Scientist: The target is a DUF3224 domain-containing protein from Cutaneotrichosporon.

Target sequence: MAKQITTTFDSKAWDMNPAHLGIAFEHDHAITTLTFRGDMDGIGTGSYVVTYLPGHGGKREHFSYSGQILFEGKILGKDGTIIIRENGTSVGDKFHSEWIFDTVSGAGDLQGLAGEGEYDAKPGPTKNNQEIKLTVSFP

Starting minibinder sequence: NAFVQPAWLNFRIGKARRGLLEEYYGKLNEGQQRRLDRAIDRFADAAYRRLYRALKRYLADEIDEEEFVAEVDRIIDEFEAAMLRFYERLKA

The two are predicted to dock like this:
């Protein structure tokens, strides 16, 4: 049964390093820790490849990223772990991200959980407790 | 949002770089332009490392937002100054 949920999250830690060199586009590997509140309540560890877009101003200003968040905690009170796949882009002052649950990875009470969502954001210094709405379904 | 602050930091470096190049790049010959490009890349790498270090402290709540923004501004000012000093040496 599909349900709409809302969660907020913010970054607790962030680290980024060069991933691989010697290709046409520069890549970085980013690791972050996220805290979730609301309908998702727990911690996520994100691991991403960041690719900088060629031909845009400033060498690192425009980028695309793809990665996975290992979520551990509760979703609608159900306790477990699940991987979230995330893809995003930042071009100018437009930041967009898409999430999809990796249903096969679900464990504990999150076994078989499906879901997807998206959000927009604006680059800036403020920790904004980013909100995302997702449509989820339990088996 | 894991990337909102990193994206902002990247924009700040890019803006500073574009401002310097827009003002001074056309005043240099091709050899000087290549030397400036290489120097700015080195200065930018150093600035990025300092910015990302400041971000880690901010996200760990070791400094607050006002302190973080002030540190970012200082690093950007030093980056701009380093670029300008190098340009002046090329013209000397």
């Amino acid at each position: 049964m599909a349900k709409q949920i809302t969660t907020t999250f913010d970054s607790k830690a962030w680290d980024m390093n060069p991933a691989h060199l010697g290709i046409a586009f520069e890549h970085d590997h980013a690791i972050t820790t996220l805290t979730f509140r609301g309908d998702m309540d727990g911690i996520g560890t994100g691991s991403y490849v960041v690719t900088y877009l060629p031909g845009h101003g400033g060498k690192r200003e425009h980028f695309s990223y793809s990665g996975q968040i290992l979520f551990e905690g509760k979703i609608l009170g159900k306790d477990g772990t699940i991987i979230i796949r995330e893809n995003g882009t930042s071009v100018g002052d437009k930041f967009h991200s898409e999430w999809i649950f990796d249903t096969v990875s679900g464990a504990g009470d999150l076994q078989g959980l499906a879901g997807e969502g998206e959000y927009d954001a604006k680059p800036g210094p403020t920790k904004n407790n980013q909100e995302i709405k997702l449509t989820v379904s339990f088996p | 949002n894991a990337f909102v602050q990193p994206a902002w930091l990247n924009f700040r470096i890019g803006k500073a770089r574009r401002g310097l190049l827009e003002e001074y790049y056309g005043k240099l010959n091709e050899g000087q332009q290549r030397r400036l490009d290489r120097a700015i890349d080195r200065f930018a790498d150093a600035a990025y490392r300092r910015l990302y270090r400041a971000l880690k402290r901010y996200l760990a709540d070791e400094i607050d937002e006002e302190e973080f923004v002030a540190e970012v501004d200082r690093i950007i000012d030093e980056f701009e100054a380093a670029m300008l000093r190098f340009y002046e040496r090329l013209k000397a």

Colleague: All structures and binding outcomes here are computed predictions, not measurements.

Scientist: What happens to binding if we go with K56D and Y58K in the binder?

Colleague: Predicted binding gets much weaker, so we keep the starting design. In binder helix 2, Y58 rests against target K127 and hydrogen-bonds to the backbone of P125 and K127. Lysine retains only the P125 bond. Binder D56 also puts an acid near target D15, which may be unfavorable. Either replacement could be responsible.

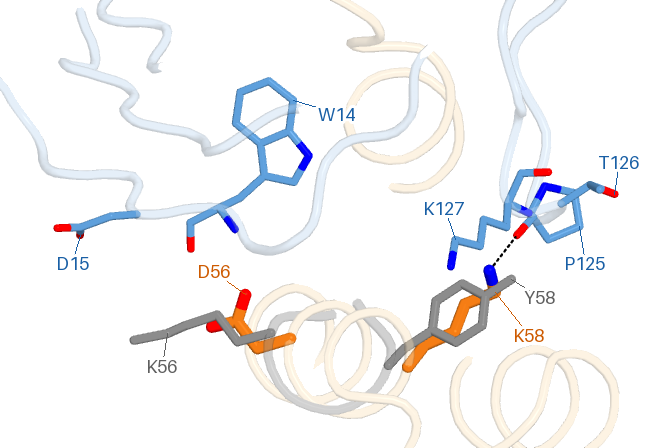
Y58K and K56D, with old side chains in gray, new ones in orange, and target W14, D15, P125 and K127 in blue. Only one of the repeated predictions is pictured each time, with dashes for its possible hydrogen bonds; the text follows the consensus of the predictions, so the two can differ.

Scientist: Would A7I with L55Q disrupt binding to the target?

Colleague: Yes, binding is predicted to weaken, and neither is kept. In helix 1, the larger I7 reaches target S90 and F95 as well as F63 and P123. In helix 2, Q55 trades leucine's packing against target W14 for a hydrogen bond. Crowding or lost nonpolar contact might outweigh those additions.

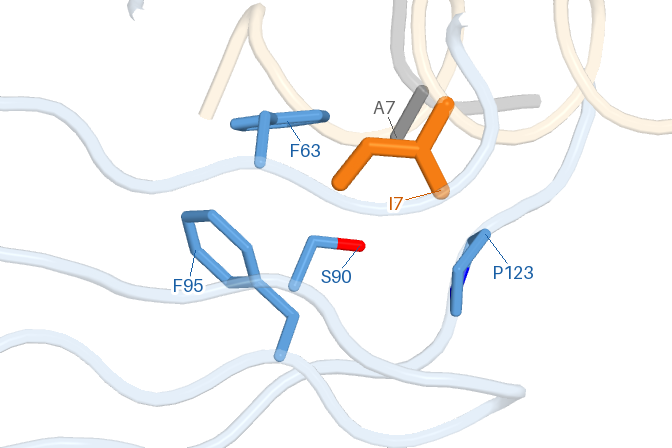
A7I with target F63, S90, F95 and P123.

Scientist: What happens to binding in the F3H, F11L variant?

Colleague: It likely stays put, by the predictions, so the starting design stands. Binder F3, early in helix 1, lies on a largely aromatic patch of the target's strands. Histidine keeps target Y48, Y65 and F95 but loses A30, V50 and F63. Binder L11 adds contact with target G92 and P123, which may compensate.

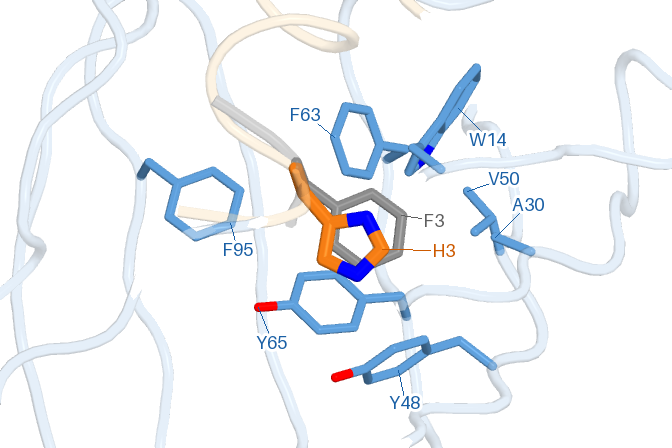
F3H with target A30, Y48, V50, F63, Y65 and F95.

Scientist: What if we go with Y48K and Y58D?

Colleague: Modelled binding gets weaker, so both are dropped. Binder K48 forms a salt bridge with target D28, but sits near the like charge of target R60, against which the tyrosine packed. Binder D58 keeps only its own backbone's bond to target K127, giving up the tyrosine's other contacts with that loop.

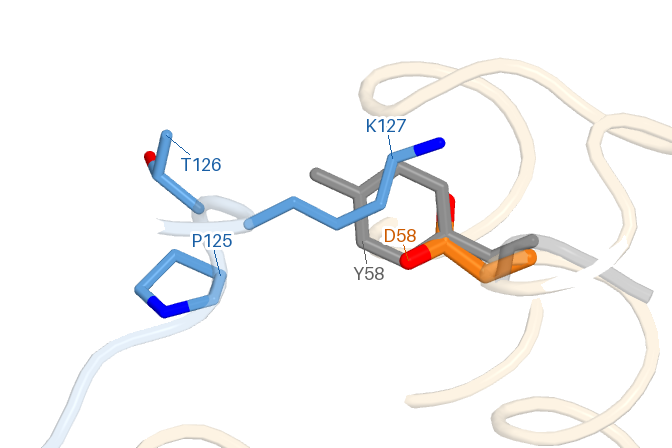
Y58D with target P125, T126 and K127.

Scientist: Would R17Q with K56R disrupt binding?

Colleague: No, predicted binding looks undisturbed. Binder Q17 removes a positive charge near target K59, while R56 lies against target W14 and pairs with D15. Both look chemically helpful, so the contacts don't explain the lack of gain. Neither is carried forward.

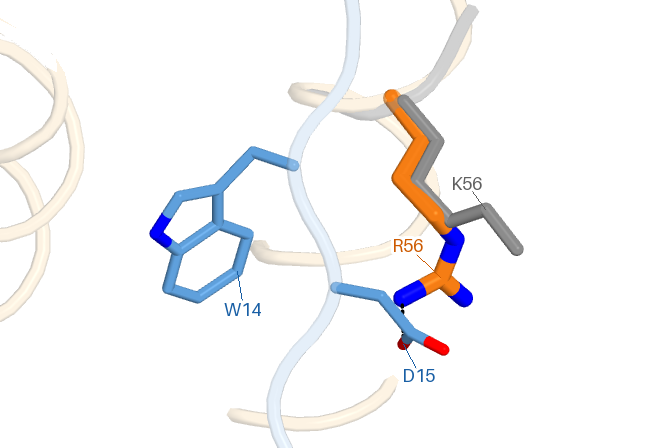
K56R with target W14 and D15.

Scientist: How does binding fare in the F3H, L59E variant?

Colleague: It is expected to go down, and we set the pair aside. Binder L59, late in helix 2, covers target A13 and W14, whereas glutamate only grazes K127. Binder H3 also leaves its aromatic patch for target W14 and M16. A charged side chain is plausibly a poor substitute for leucine's nonpolar surface.

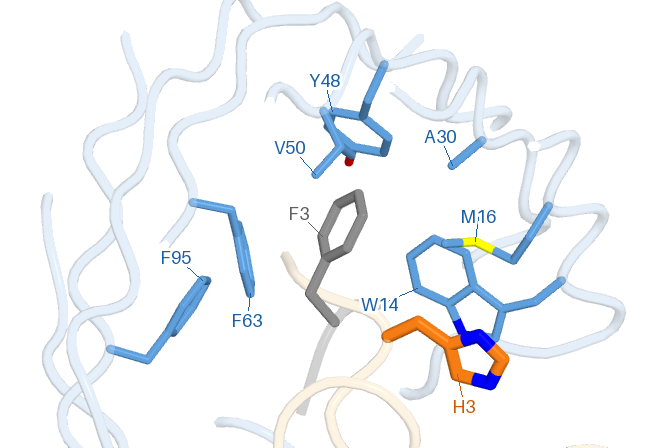
F3H with target W14, M16, Y48, F63 and F95.

Scientist: And if we go with F3H and L59G?

Colleague: Computed binding gets weaker, so we stay with the start. Binder H3 retains much of the aromatic patch here, but G59 has no side chain to cover target A13 and W14. Since F3H is tolerated alongside F11L, I suspect the loss of L59, though no variant isolates it.

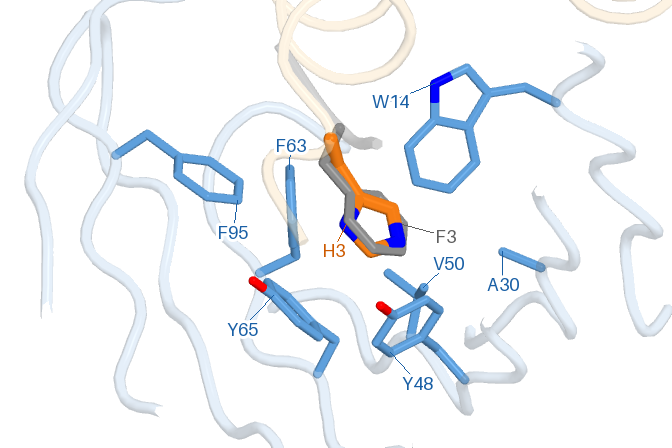
F3H with target W14, Y48, F63, Y65 and F95.

Scientist: Would Q5E with Y52Q disrupt binding?

Colleague: Yes, in the model it suffers, and neither stays. Binder Q5 touches target P125 and hydrogen-bonds to the T126 backbone. Glutamate, which lacks the amide's hydrogen-bond donor, hardly engages that loop, and binder V4 loses its backbone bond to target G124. Binder Q52 only brushes target M16, where the tyrosine rested.

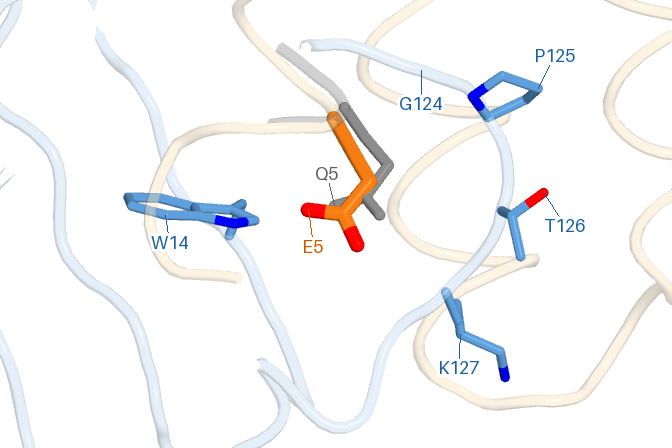
Q5E with target G124, P125, T126 and K127.

Scientist: What happens to binding in the F11I, Y48R variant?

Colleague: It is predicted to go up, making this the best design so far. Binder position 11 shifts its contact from charged target E61 to P123, plausibly a better partner for a nonpolar side chain. Binder R48 still lies against target R60 despite their like charges. The contacts explain the gain only partly, and both replacements carry forward.

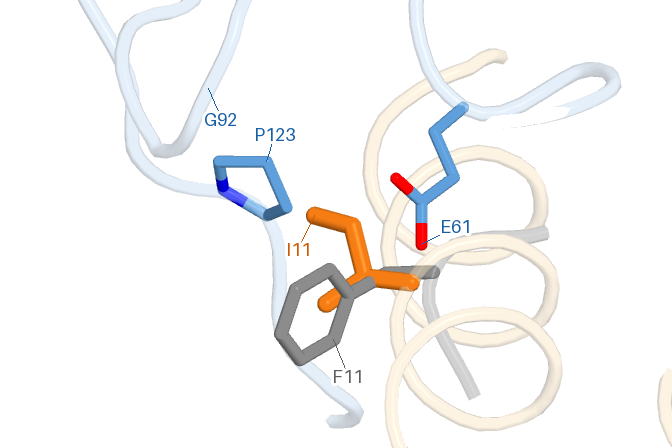
F11I with target E61, G92 and P123.

Scientist: From there, what if we go with R48K and Y52F?

Colleague: Predicted binding gets weaker, so neither is kept. Binder K48 gains a salt bridge to target D28 and a hydrogen bond to target Y52, but stops packing against R60. Binder F52 still touches target W14 and M16. Arginine's broad, flat end or the binder tyrosine's hydroxyl may matter more than the new bonds.

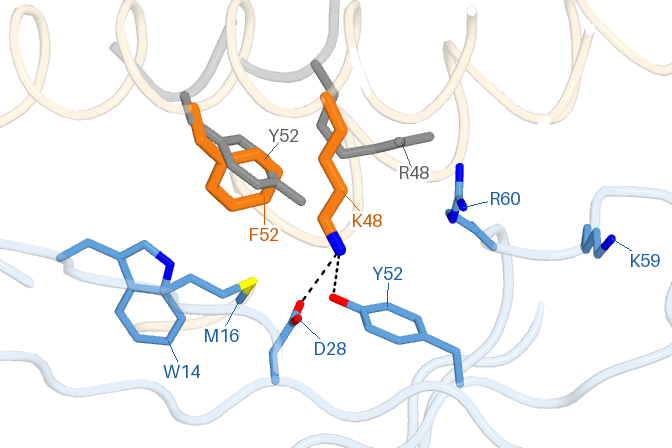
R48K and Y52F with target W14, M16, D28, Y52 and R60.

Scientist: Would A2T with Q5W disrupt binding?

Colleague: Yes, modelled binding falls, and the pair is discarded. Binder T2 adds contact with target W14, and W5 spreads across target S11, P125 and K127. However, position 5 now bonds to the backbone of target P125 instead of T126, and binder V4 loses its bond to target G124. The bulky ring may unsettle the fit against this loop.

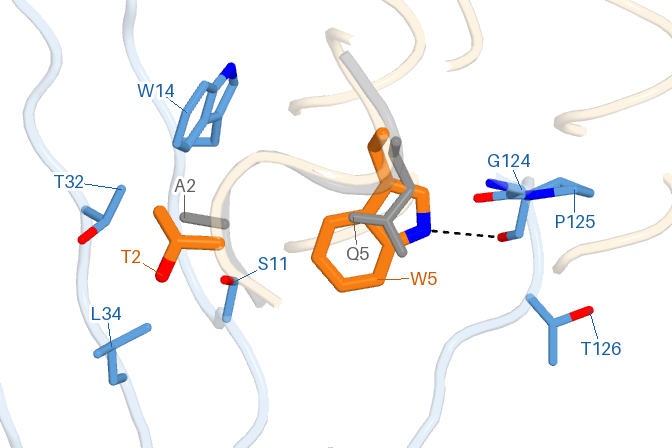
Q5W and A2T with target S11, W14, T32, G124, P125 and T126.

Scientist: What happens to binding in the F3P, V4I variant?

Colleague: It is expected to hold level, leaving the best design so far unchanged. Binder P3 covers a smaller patch, target W14, F63 and Y65, while I4 keeps the backbone bond to target G124 and touches K122 and N128. Proline is nonpolar and often fits a helix's first turn, which may explain the tolerance.

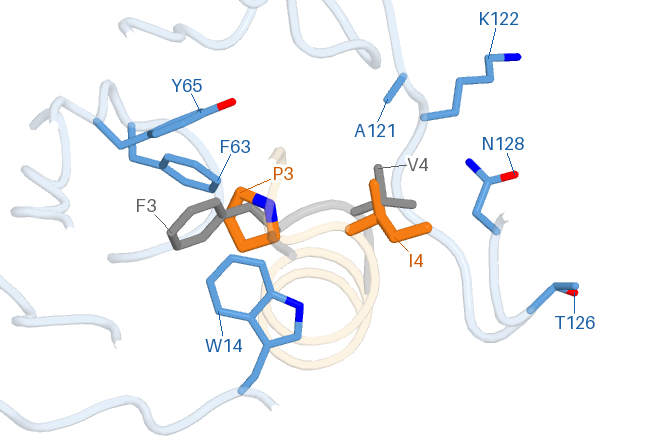
F3P and V4I with target W14, F63, Y65, K122 and N128.

Scientist: What happens if we go with N1D and F3M?

Colleague: Nothing really; predicted binding is roughly unchanged, and we take neither. Binder M3 reaches target V50, F63, Y65 and F95 as phenylalanine does, suggesting that a flexible nonpolar chain can stand in. At the binder's tip, D1 hydrogen-bonds to target Y65 but approaches the like charge of E86.

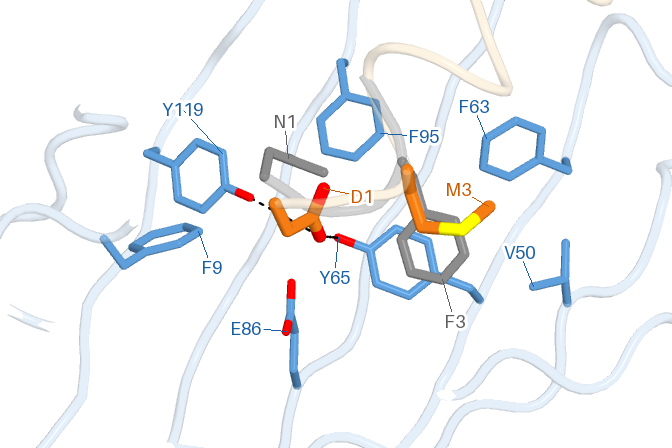
F3M and N1D with target V50, F63, Y65, E86, F95 and Y119.

Scientist: Would L55Q with Y58A disrupt binding?

Colleague: Yes, computed binding drops, so both are left behind. Binder Q55 still touches target W14, though with a more polar side chain. Binder A58 retains only its backbone bond to target K127. That again points to the tyrosine's hold on the loop, although it never changes alone.

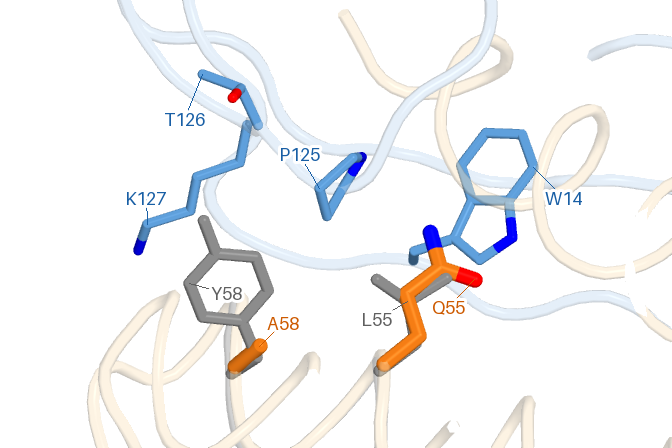
Y58A and L55Q with target W14, P125, T126 and K127.

Scientist: How does binding fare in the Q5N, G14Y variant?

Colleague: It is predicted to fall sharply, and the variant is dropped. The binder sits differently, with neither new residue in stable contact. Binder Q5's links to target P125 and T126 vanish, as does binder G14's backbone bond to target E61. Asparagine may be too short, or tyrosine too large where helix 1 approaches the target.

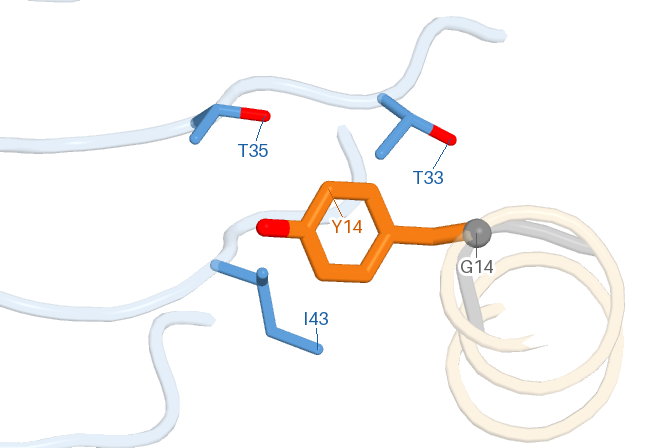
G14Y, with the old binder laid onto the new pose, and target T33, T35 and I43.

Scientist: What if we go with F3N and K56G?

Colleague: Modelled binding gets weaker, so we keep neither. Small, polar N3 gives up the patch around target F63, Y65 and F95, touching just W14. Binder G56 loses lysine's contact with target W14 and its salt bridge to D15, and glycine may also loosen helix 2.

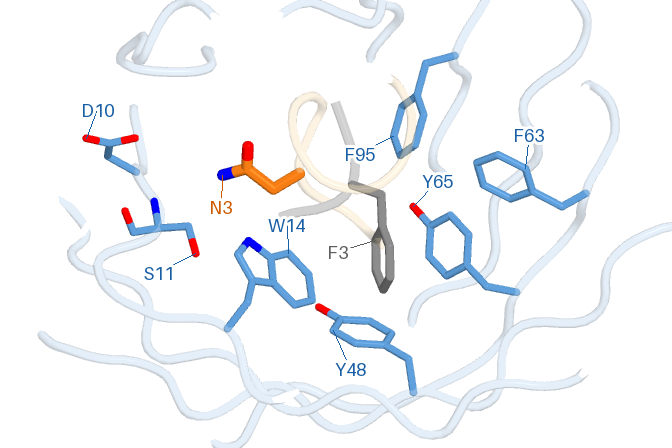
F3N with target W14, Y48, F63, Y65 and F95.

Scientist: Would A2G with P6L disrupt binding?

Colleague: No, it enhances predicted binding and becomes the best design so far. Binder P6 touches target W14, whereas leucine reaches M16 and F63, and binder F3 exchanges target F63 for W14. Binder G2 trades contact with target T32 for a backbone bond to S11. Together they may seat helix 1 better on the nonpolar strand surface.

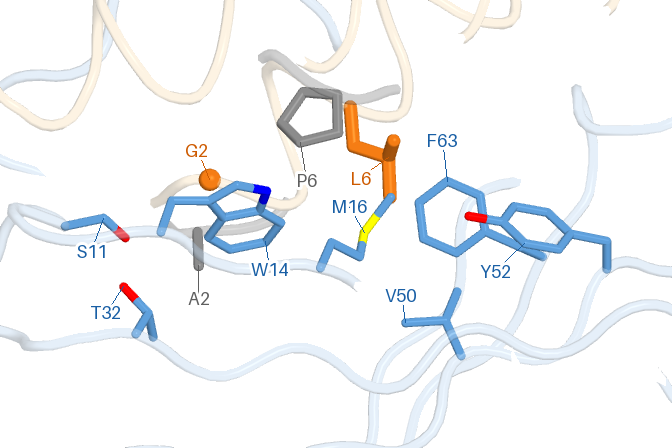
P6L and A2G with target S11, W14, M16, T32 and F63.

Scientist: What happens to binding in the Y24H, E88R variant?

Colleague: The prediction is that it stays put, and neither is adopted. These positions in binder helices 1 and 3 make no lasting target contact before or after, which probably explains it.

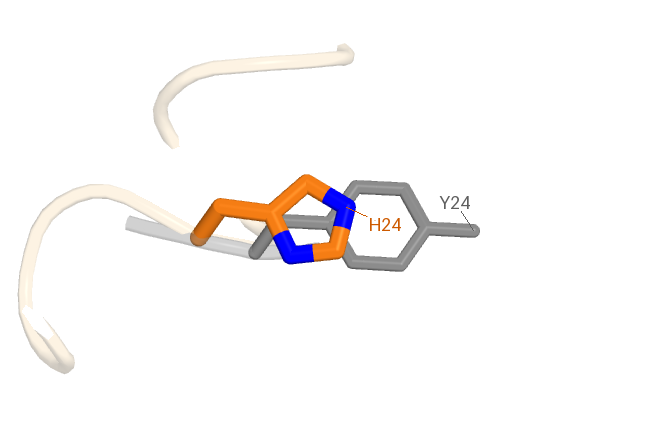
Y24H, with no target residue close enough to draw.

Scientist: And if we go with F43L and K91A?

Colleague: Predicted binding is roughly unchanged, so these aren't kept either. In binder helices 2 and 3, neither the old nor the new side chains steadily engage the target.

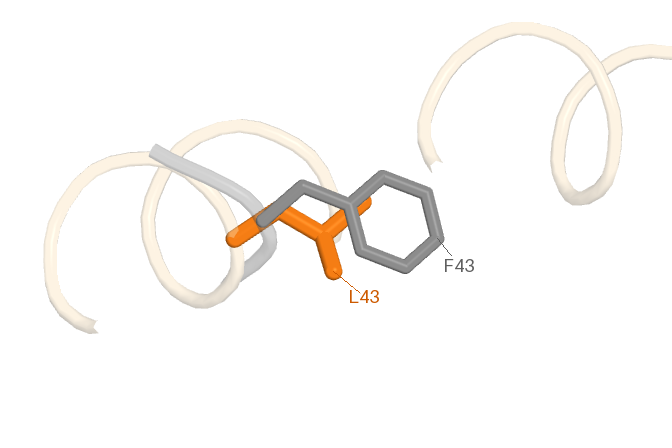
F43L, with no target residue near enough to show.

Scientist: Which design comes out best overall?

Colleague: The one carrying A2G, P6L, F11I and Y48R. It is predicted to bind better than the start, with a confidently modelled interface.

Its sequence is: NGFVQLAWLNIRIGKARRGLLEEYYGKLNEGQQRRLDRAIDRFADAARRRLYRALKRYLADEIDEEEFVAEVDRIIDEFEAAMLRFYERLKA

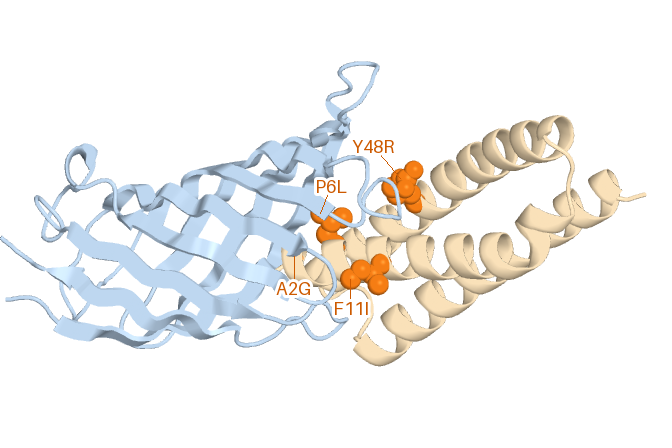
The whole final complex, with the target in pale blue, the binder in pale orange and side chains that differ from the start as orange spheres.

Scientist: So what does this target want from a binder?

Colleague: Replacements come in pairs, so individual preferences are inferences. The predictions favor nonpolar cover for the target's strands: binder F3, L6 and A7 over the surface around target M16, F63, Y65 and F95, binder Y52 on M16, and binder L55 and L59 on W14. Position 3 tolerates histidine, proline or methionine in some pairings, and glycine at 2 works alongside L6.

They also favor a close hold on the target loop from P123 to K127. Binder V4, W8, I11, F68 and V69 supply nonpolar packing, while Q5 and Y58 hydrogen-bond to its backbone. Around the edges, the favored binder has arginine at 48 against target R60 and a positive charge at 56 beside target D15.

The predictions argue against replacing binder Q5 or Y58, putting polar residues at 55 or 59, glycine at 56 or 59, or lysine at 48. Asparagine at 3, an acid at 56 and bulk at 14 are also suspect. An added salt bridge is no guarantee of better predicted binding, particularly when packing is lost with it.